The surface covered by this nanobody was made mostly of loops and short stretches of helix, with aromatic and aliphatic side chains lying beside acidic ones. It belonged to a permuted papain-like amidase of the YaeF/YiiX C92 family, from an unclassified Bacteroidota, and the sequence used may be just one domain of the enzyme. All structures and outcomes here were computed, and no binding was measured in an experiment.

Target sequence: MKQVLFLFMLMTIINNIVAKAQNSIVKIDSFKLQNGDLLFQDLDCGLFCDAIEEVTNGINGAKLSHVGIVLIINDSIFLIEAISKGVSITSFHDFINRSFDADGNPKVFVGRLKDEYQHLIPFAMKEAISIIGKPYDEDFDINNDAYYCSEIVYTAFFRANNNQVFFELQPMTYISPNTGKTYEIWTDYFKKLKIPIPEGKPGINPGGISRSCYLNIYYPYGKPLGLKK

Starting nanobody: QVQLQESGGGLVQPGGSLRLSCAASGSISIFDPMGWYRQTPGNQRELVATINSGGATKYADSLKGRFTISRENAENTVYLQMNSLKPEDTAIYYCKYEIMYPSLRTEDYWGQGTQVTVSS

Here is the predicted structure of the unmutated complex.
């Protein structure tokens, strides 16, 4: 009844007075996101990103500084992520509009668990939700009750995998490969926190997760810097 | 930590051109975003142009086509080429340098500003 009325035409032609919604990001519904998808992001965050990216590259050379876990509620897309106010739920729109490539596309790509591992997703999502509201982990300490961006992913899948490693930890370094010295921005950072630089302590970066053999990688949006090809 | 030195402002006739420059020094990276903002008396600072680590630029809609932002990485300097200047472009122009922390918290650094005056 109302379907035949005009719904098919109303949304396209007669709505020229509504105009195309050019006030928001380009619609990107051709790729369907699902719960547990990982959105890897290039934020262009200067000296801190430089320090992270110089010691750890993402898949195919991608320069990655952030990651979030897709959460779908009633067909709406959100990201579970760790930011300064803590582990938060962020709308897809706010997440994806942070940084753009030269063509105006979001510098985000998708990691999806391979089929043989997708059984973990319901359990990992439960674990990720359980830590919403926990503080941001400024110490980068895998063993405290605070979380940085990739730590959410590590912890959720570790717990989903019967408390066994799924995404590997690595010894973290704050030392420049070019100078052999600790980056000054890290020295200043940890000095303000009044803790020693946690050189060599276990941790995890978005770049490392993106290289996991457990993921299929999809590029439905723009491209982070450093991607080869 | 970050010091910004603007230059290139001054008095110009309508239709004229100016090129502003902002040299950044201190603890800086070519990947930190930079931009130009302007302010008229009684109003908030408004965006003029930004440039990110990949060279992508953003302009205020009203200024697109007349102003061009560019970056010289070897000298840590950003420029604003302003063409076809109008009296409404009269303002103090400020350079901004932005540091983003891993938590996505940002910290902004501002220059002292340079006066641009367009008078008939």
């Amino acid at each position: 009844m109302k379907q035949v009325l005009f719904l098919f035409m109303l949304m396209t032609i007669i709505n020229n007075i509504v105009a195309k919604a050019q006030n928001s990001i380009v619609k990107i519904d051709s790729f369907k996101l699902q719960n547990g998808d990982l959105l890897f992001q290039d934020l262009d965050c200067g000296l801190f990103c430089d320090a992270i990216e110089e010691v750890t590259n993402g898949i195919n050379g991608a320069k990655l500084s952030h990651v979030g876990i897709v959460l779908i509620i009633n067909d709406s897309i959100f990201l579970i992520e760790a930011i300064s106010k803590g582990v938060s739920i962020t709308s897809f729109h706010d997440f994806i509009n942070r940084s753009f490539d030269a063509d105006g596309n979001p510098k985000v790509f998708v990691g999806r668990l391979k089929d043989e591992y997708q059984h973990l997703i319901p359990f990992a999502m439960k674990e990720a939700i359980s830590i919403i509201g926990k503080p941001y982990d400024e110490d980068f300490d895998i063993n405290n009750d605070a979380y940085y961006c990739s730590e959410i992913v590590y912890t959720a899948f570790f717990r989903a995998n019967n408390n066994q490693v799924f995404f590997e930890l690595q010894p973290m370094t704050y030392i420049s490969p070019n100078t052999g010295k600790t980056y000054e921005i890290w020295t200043d950072y940890f000095k303000k926190l009044k803790i020693p630089i946690p050189e060599g302590k276990p941790g995890i970066n978005p770049g490392g997760i993106s290289r996991s053999c457990y993921l299929n990688i999809y590029y439905p949006y723009g491209k982070p810097l450093g991607l080869k090809k | 930590q970050v010091q910004l030195q603007e230059s290139g402002g001054g008095l110009v006739q309508p239709g004229g051109s100016l090129r502003l420059s902002c040299a950044a020094s201190g603890s800086i990276s070519i990947f930190d975003p930079m931009g130009w903002y302007r302010q008229t008396p009684g109003n908030q600072r408004e965006l003029v142009a930004t440039i990110n680590s990949g060279g992508a630029t953003k302009y205020a809609d009203s200024l697109k086509g007349r102003f061009t932002i560019s970056r010289e990485n070897a000298e840590n300097t950003v420029y604003l080429q302003m063409n076809s200047l109008k009296p409404e472009d009269t303002a103090i122009y400020y350079c901004k340098y932005e540091i983003m922390y891993p938590s996505l918290r940002t910290e902004d650094y501002w220059g002292q500003g340079t006066q641009v005056t367009v008078s008939s």

Residues are numbered sequentially along each chain, with no antibody numbering scheme. In the starting model, CDR3 residues I99 to L104 lay against a largely hydrophobic patch that included target L43, F48, Y136, F140 and Y189. In CDR1, S29 and F31 met target D50, and in CDR2, N52 hydrogen-bonded to target D44. Each step edited the best design so far and was compared with it.

Step 1 was P102I, which was predicted to be severely damaging. The CDR3 proline had rested against target F48 and F140, and with isoleucine the binder could not be placed reliably. Both residues are hydrophobic, so the loss probably lay in the proline's compact shape or its restraint on the backbone. P102 stayed.

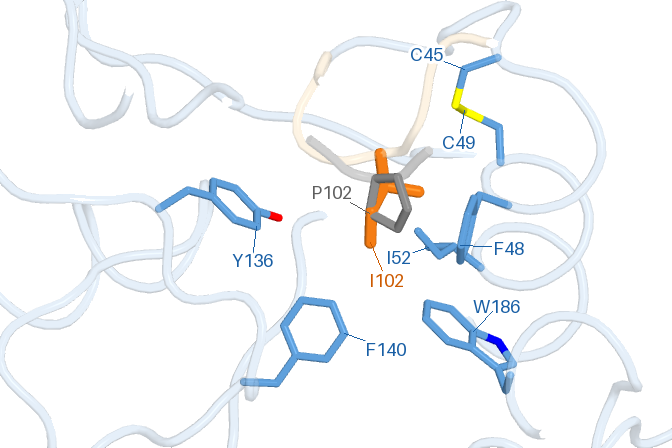
P102I beside target F48, Y136, F140 and W186, with the old side chain in gray, the new one in orange and target residues in blue. Dashes in these pictures mark polar contacts in a single prediction; a bond that most other predictions lack is treated as absent in the text.

In step 2, S29R was predicted to be tolerated, with no real gain. The CDR1 serine had touched target G46 and L47 and hydrogen-bonded to D50. Arginine kept L47 and formed a salt bridge with D50, while binder F31 lost its contact with that aspartate. One polar link seemed simply to have replaced another, and the edit was not kept.

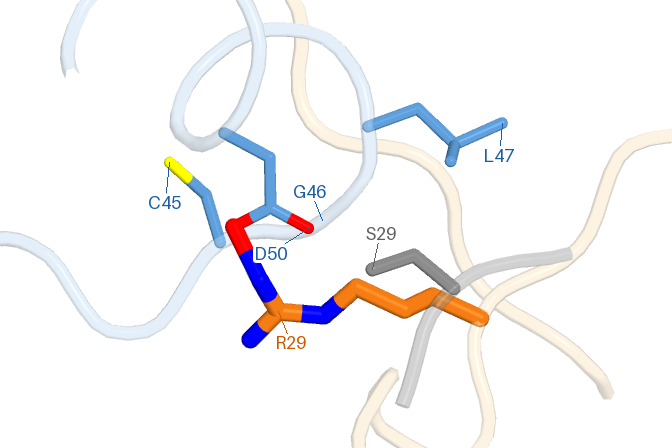
S29R with target G46, L47 and D50.

S53R, in step 3, was expected to help. Serine at this CDR2 position had made no lasting contact, whereas arginine hydrogen-bonded to the backbone of target D44, although binder F31 came off target D50. A long, positive side chain plausibly suited this acidic stretch, which serine was too short to engage. This became the best design so far.

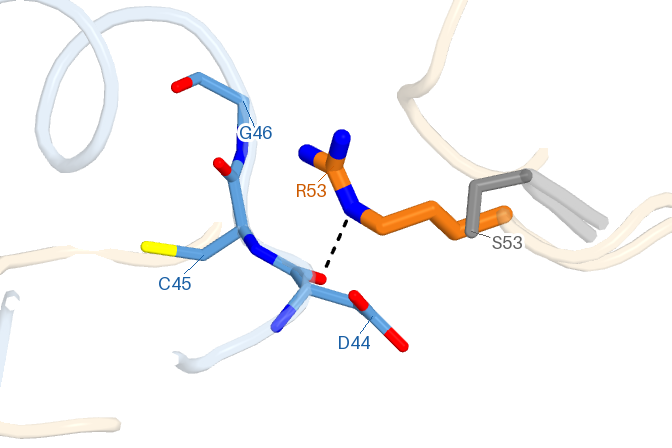
S53R with target D44, C45 and G46, the old binder laid onto the new pose.

Step 4 introduced G55F, and it was expected to hurt. Neither residue at this CDR2 position held a contact with the target. Elsewhere, binder D32 gained contact with target G46, N52 a hydrogen bond to target D44, and R53 a salt bridge with target D50. These gains did not explain the decline, and the glycine was retained.

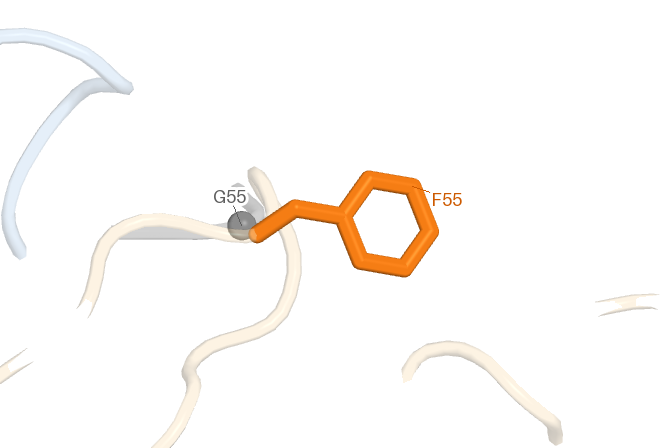
G55F, the old binder laid onto the new pose, with no target residue near enough to draw.

For step 5, Y101W, the prediction was heavy damage. The CDR3 tyrosine had lain against target F48 and Y189, but the tryptophan variant found no dependable pose. Aromatic character alone was apparently insufficient: the larger indole may have fitted poorly where a single ring had sat. Y101 remained.

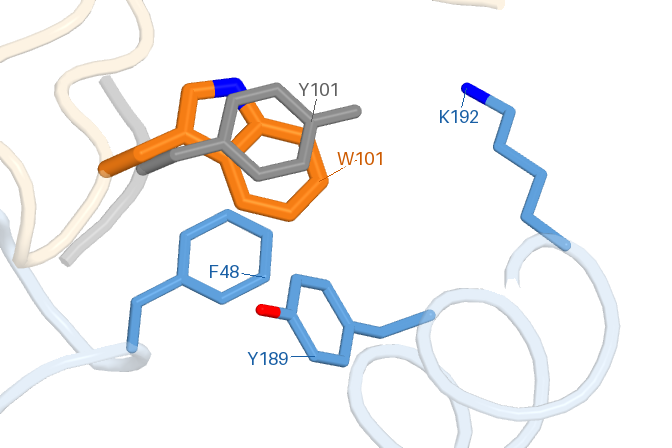
Y101W with target F48, Y189 and K192.

Step 6, D32T, was predicted to make little difference. The CDR1 aspartate had only grazed target C45 and G46, and threonine grazed G46 alone. The pose shifted, so that binder S29 hydrogen-bonded to target D50, and binder P33 and N52 engaged target D44. In exchange, P102 left target I52, and the salt bridge between binder E107 and target K192 broke. Gains and losses may have cancelled, and the edit was set aside.

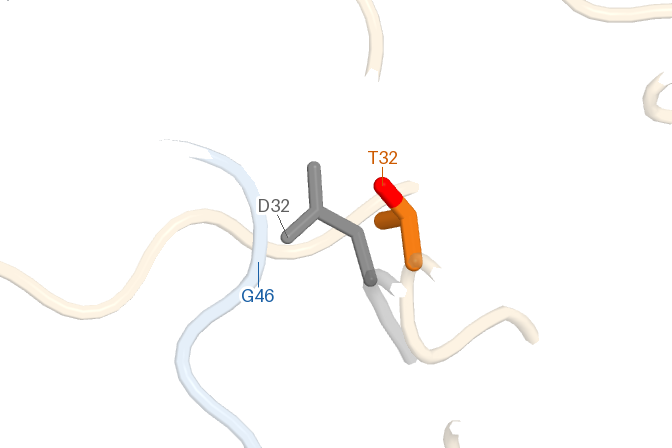
D32T with target G46, the old binder laid onto the new pose.

P102Y followed in step 7 and was expected to hurt badly. In the best design so far, the proline was nestled among target F48, I52, F140 and W186. Tyrosine, like isoleucine before it, left the complex without a credible pose. Together the two results suggested a need for proline's small ring or its fixed backbone turn, and P102 again stayed.

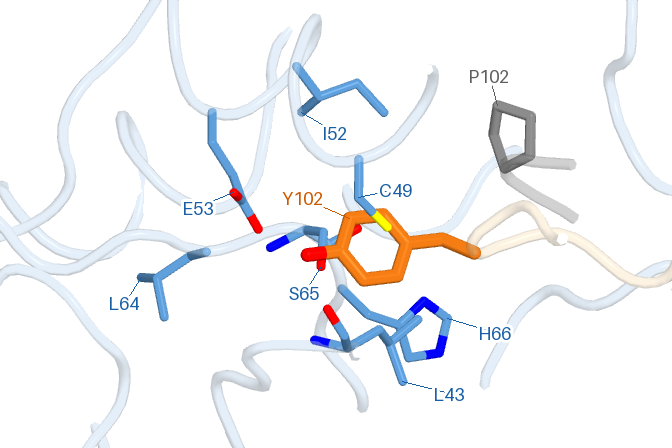
P102Y with target L43, C49, I52 and H66, the variant laid onto the earlier design's pose.

Step 8 combined D32S/T57V/S103N, and the set was predicted to be advantageous. In CDR1, S32 brushed target G46 and L47, where aspartate had brushed C45 and G46. Position 57 in CDR2 had no stable contact before or after. In CDR3, N103 kept the serine's backbone-to-backbone hydrogen bond with target S84 and its packing against S84 and Y136.

Elsewhere, binder S29 gained a hydrogen bond to target D50, and binder P33 and N52 settled against target D44. The contact of P102 with target I52 and the salt bridge from binder E107 to target K192 were lost. This step alone could not assign credit to any one edit, and all three were carried forward.

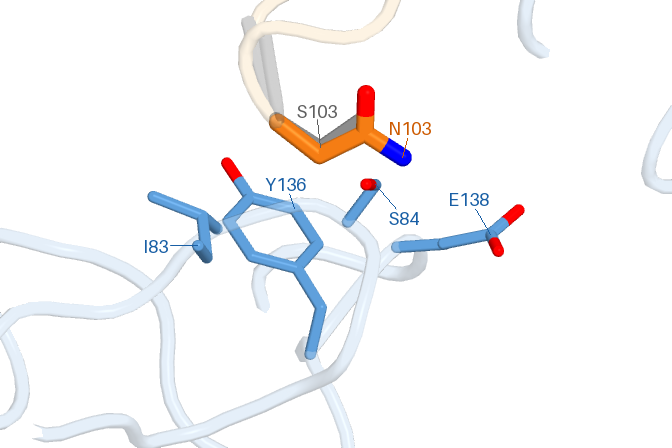
S103N with target I83, S84, Y136 and E138.

In step 9, the reversion N103S was expected to hurt. Serine made the same backbone hydrogen bond to target S84 and touched the same S84 and Y136, so the contacts offered no explanation. The comparison did isolate position 103, indicating that asparagine contributed in this background, though it left the roles of S32 and V57 unresolved. N103 was kept.

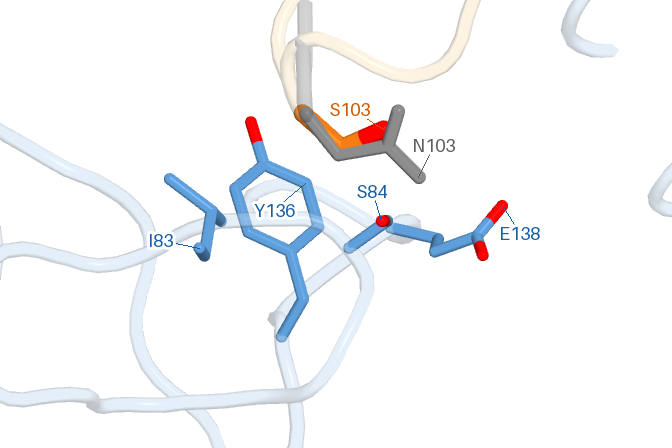
N103S with target I83, S84, Y136 and E138.

N103F, step 10, was predicted to be highly damaging. Asparagine had sat against target S84 and Y136, and with phenylalanine no trustworthy pose emerged. A bulky ring may have kept the CDR3 backbone from approaching S84. Of the three residues tried here, the mid-sized polar asparagine fared best, and it stayed.

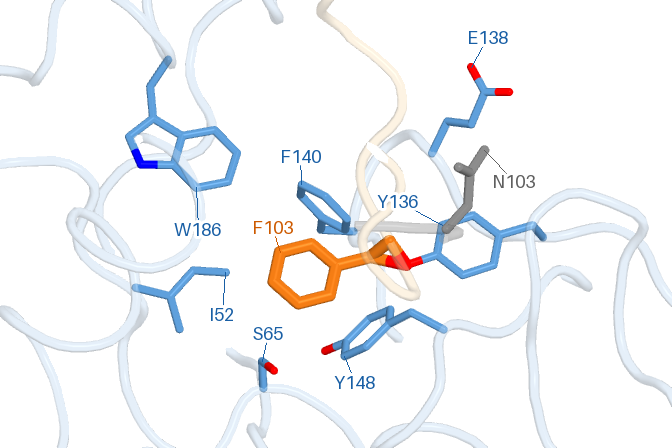
N103F with target Y136, E138, F140 and W186.

Step 11 made S29M, an edit predicted to be damaging. Methionine preserved the contacts with target G46 and L47 but gave up the hydrogen bond to D50. Since arginine had been tolerated while pairing with D50, the likely requirement was a polar partner for that carboxylate, whether short or long. Serine was retained.

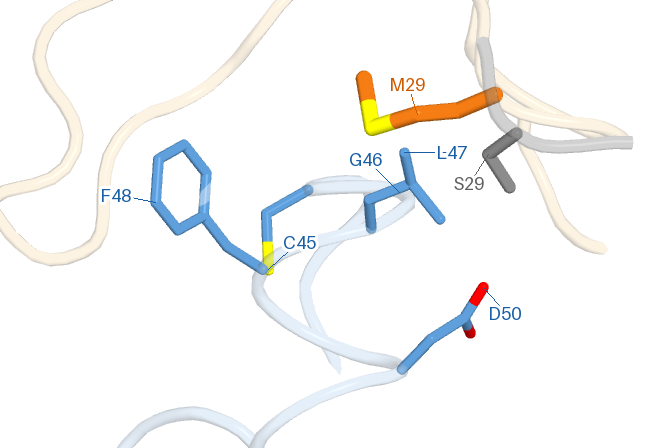
S29M with target G46, L47 and D50.

At step 12, P33S was expected to hurt. The CDR1 proline had leaned on target D44, while serine made no persistent contact. Binder S32 picked up target C45 and R53 picked up target G46, but S29 lost both G46 and its hydrogen bond to D50, and N52 lost its packing against D44. These scattered changes suggested that the proline helped hold CDR1 and its neighbors in position. The edit was dropped.

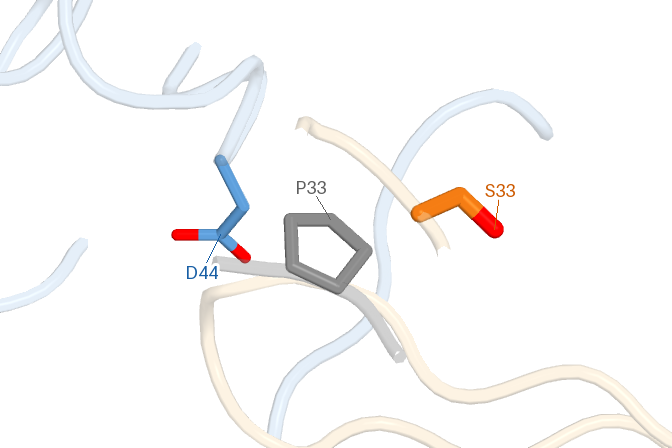
P33S with target D44.

G54F, in step 13, was predicted to be damaging. The CDR2 glycine had been at the fringe of target D44, K107 and L225. Phenylalanine made firmer contact with K107 and L225, but the adjacent binder R53 lost its packing and backbone hydrogen bond with D44. The ring may have gained its contacts by displacing a more useful neighbor, and it was not kept.

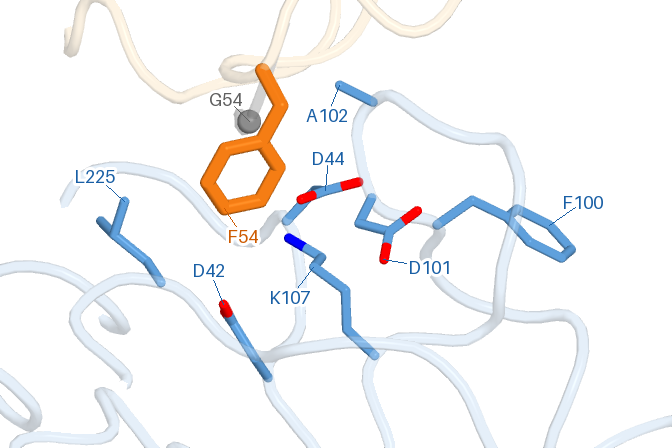
G54F with target D44, K107 and L225.

Step 14 tested N52L, which was expected to hurt. The CDR2 asparagine had lain against target D44 and hydrogen-bonded to both D44 and the backbone of target F100. Leucine, similar in size but nonpolar, only skimmed them. Binder R53 also rearranged, trading its salt bridge with target D50 for one with D42 and a hydrogen bond to the L43 backbone, and coming near the positive target K107. Losing the amide's hydrogen bonds was the simplest explanation, and N52 stayed.

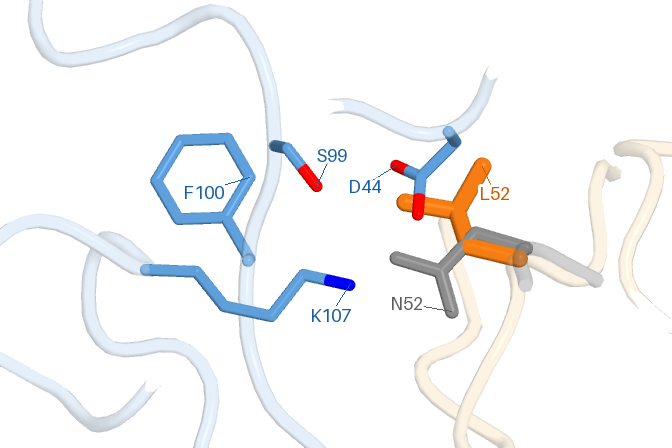
N52L with target D44, S99, F100 and K107.

In step 15, G54S was predicted to be advantageous. Where glycine had made only glancing contacts, serine sat against target D101 and K107 and hydrogen-bonded to the lysine. Binder A56 gained contact with target F100. R53 lost its backbone hydrogen bond with target D44 and approached the like charge of K107, but added a salt bridge to target D42. Set beside phenylalanine, serine suggested that this charged spot suited a small polar group. This became the best design so far.

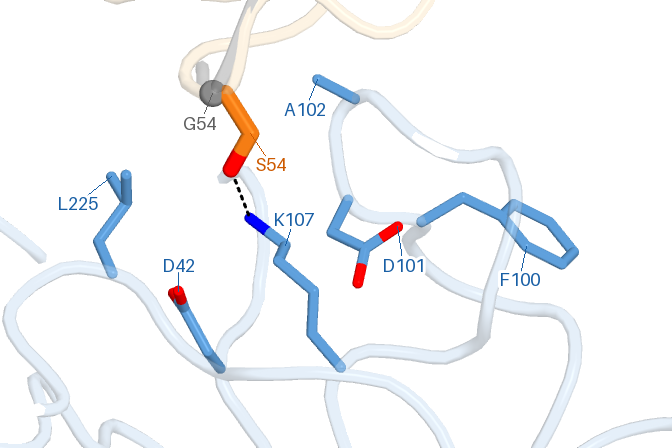
G54S with target D42, F100, D101 and K107.

Step 16 returned to G55F, and this time it was predicted to be tolerated, without improvement. Glycine had still been clear of the target, phenylalanine just reached target A102, and binder F31 regained contact with target D50. The contrast with step 4 suggested that the edit's cost depended on the surrounding sequence, though neither background rewarded it. It was not adopted.

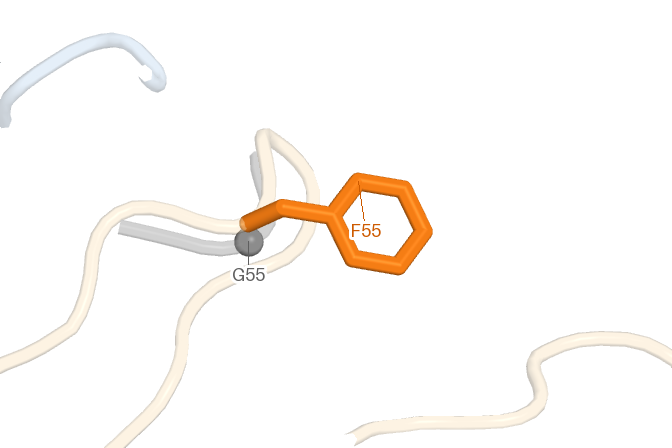
G55F, with no target residue near enough to draw.

The best design overall came from step 15 and carried D32S/S53R/G54S/T57V/S103N. It was predicted to be a large improvement on the start, with moderate confidence in its modelled interface.

Final nanobody: QVQLQESGGGLVQPGGSLRLSCAASGSISIFSPMGWYRQTPGNQRELVATINRSGAVKYADSLKGRFTISRENAENTVYLQMNSLKPEDTAIYYCKYEIMYPNLRTEDYWGQGTQVTVSS

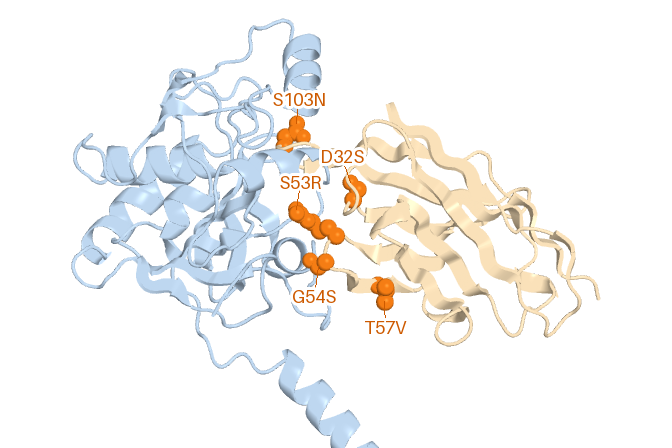
The whole final complex, with the target in pale blue, the binder in pale orange and side chains that differ from the start as orange spheres.

Against the target's hydrophobic patch, the predictions favored a closely fitted CDR3. That meant tyrosine at binder position 101 against target F48 and Y189, proline at 102 against target F48, F140 and W186, and asparagine at 103 against target Y136, with its backbone bonded to target S84. Binder I99, M100 and L104 added hydrophobic contacts with target F48, L43, C45, H66 and R98, but were never varied.

Along the target's charged loops and adjoining helix, the predictions favored polar side chains. These were a hydrogen-bond donor at binder position 29 for target D50, asparagine at 52 for target D44 and the F100 backbone, and serine at 54 for target K107. Arginine was favored at 53, where it finally formed salt bridges with target D42, D50 and E53, and proline at 33, against target D44. The changes to avoid were bulkier residues at binder positions 101 to 103, nonpolar replacements at 29 and 52, loss of the proline at 33, and phenylalanine at 54 or 55, where it brought no predicted benefit.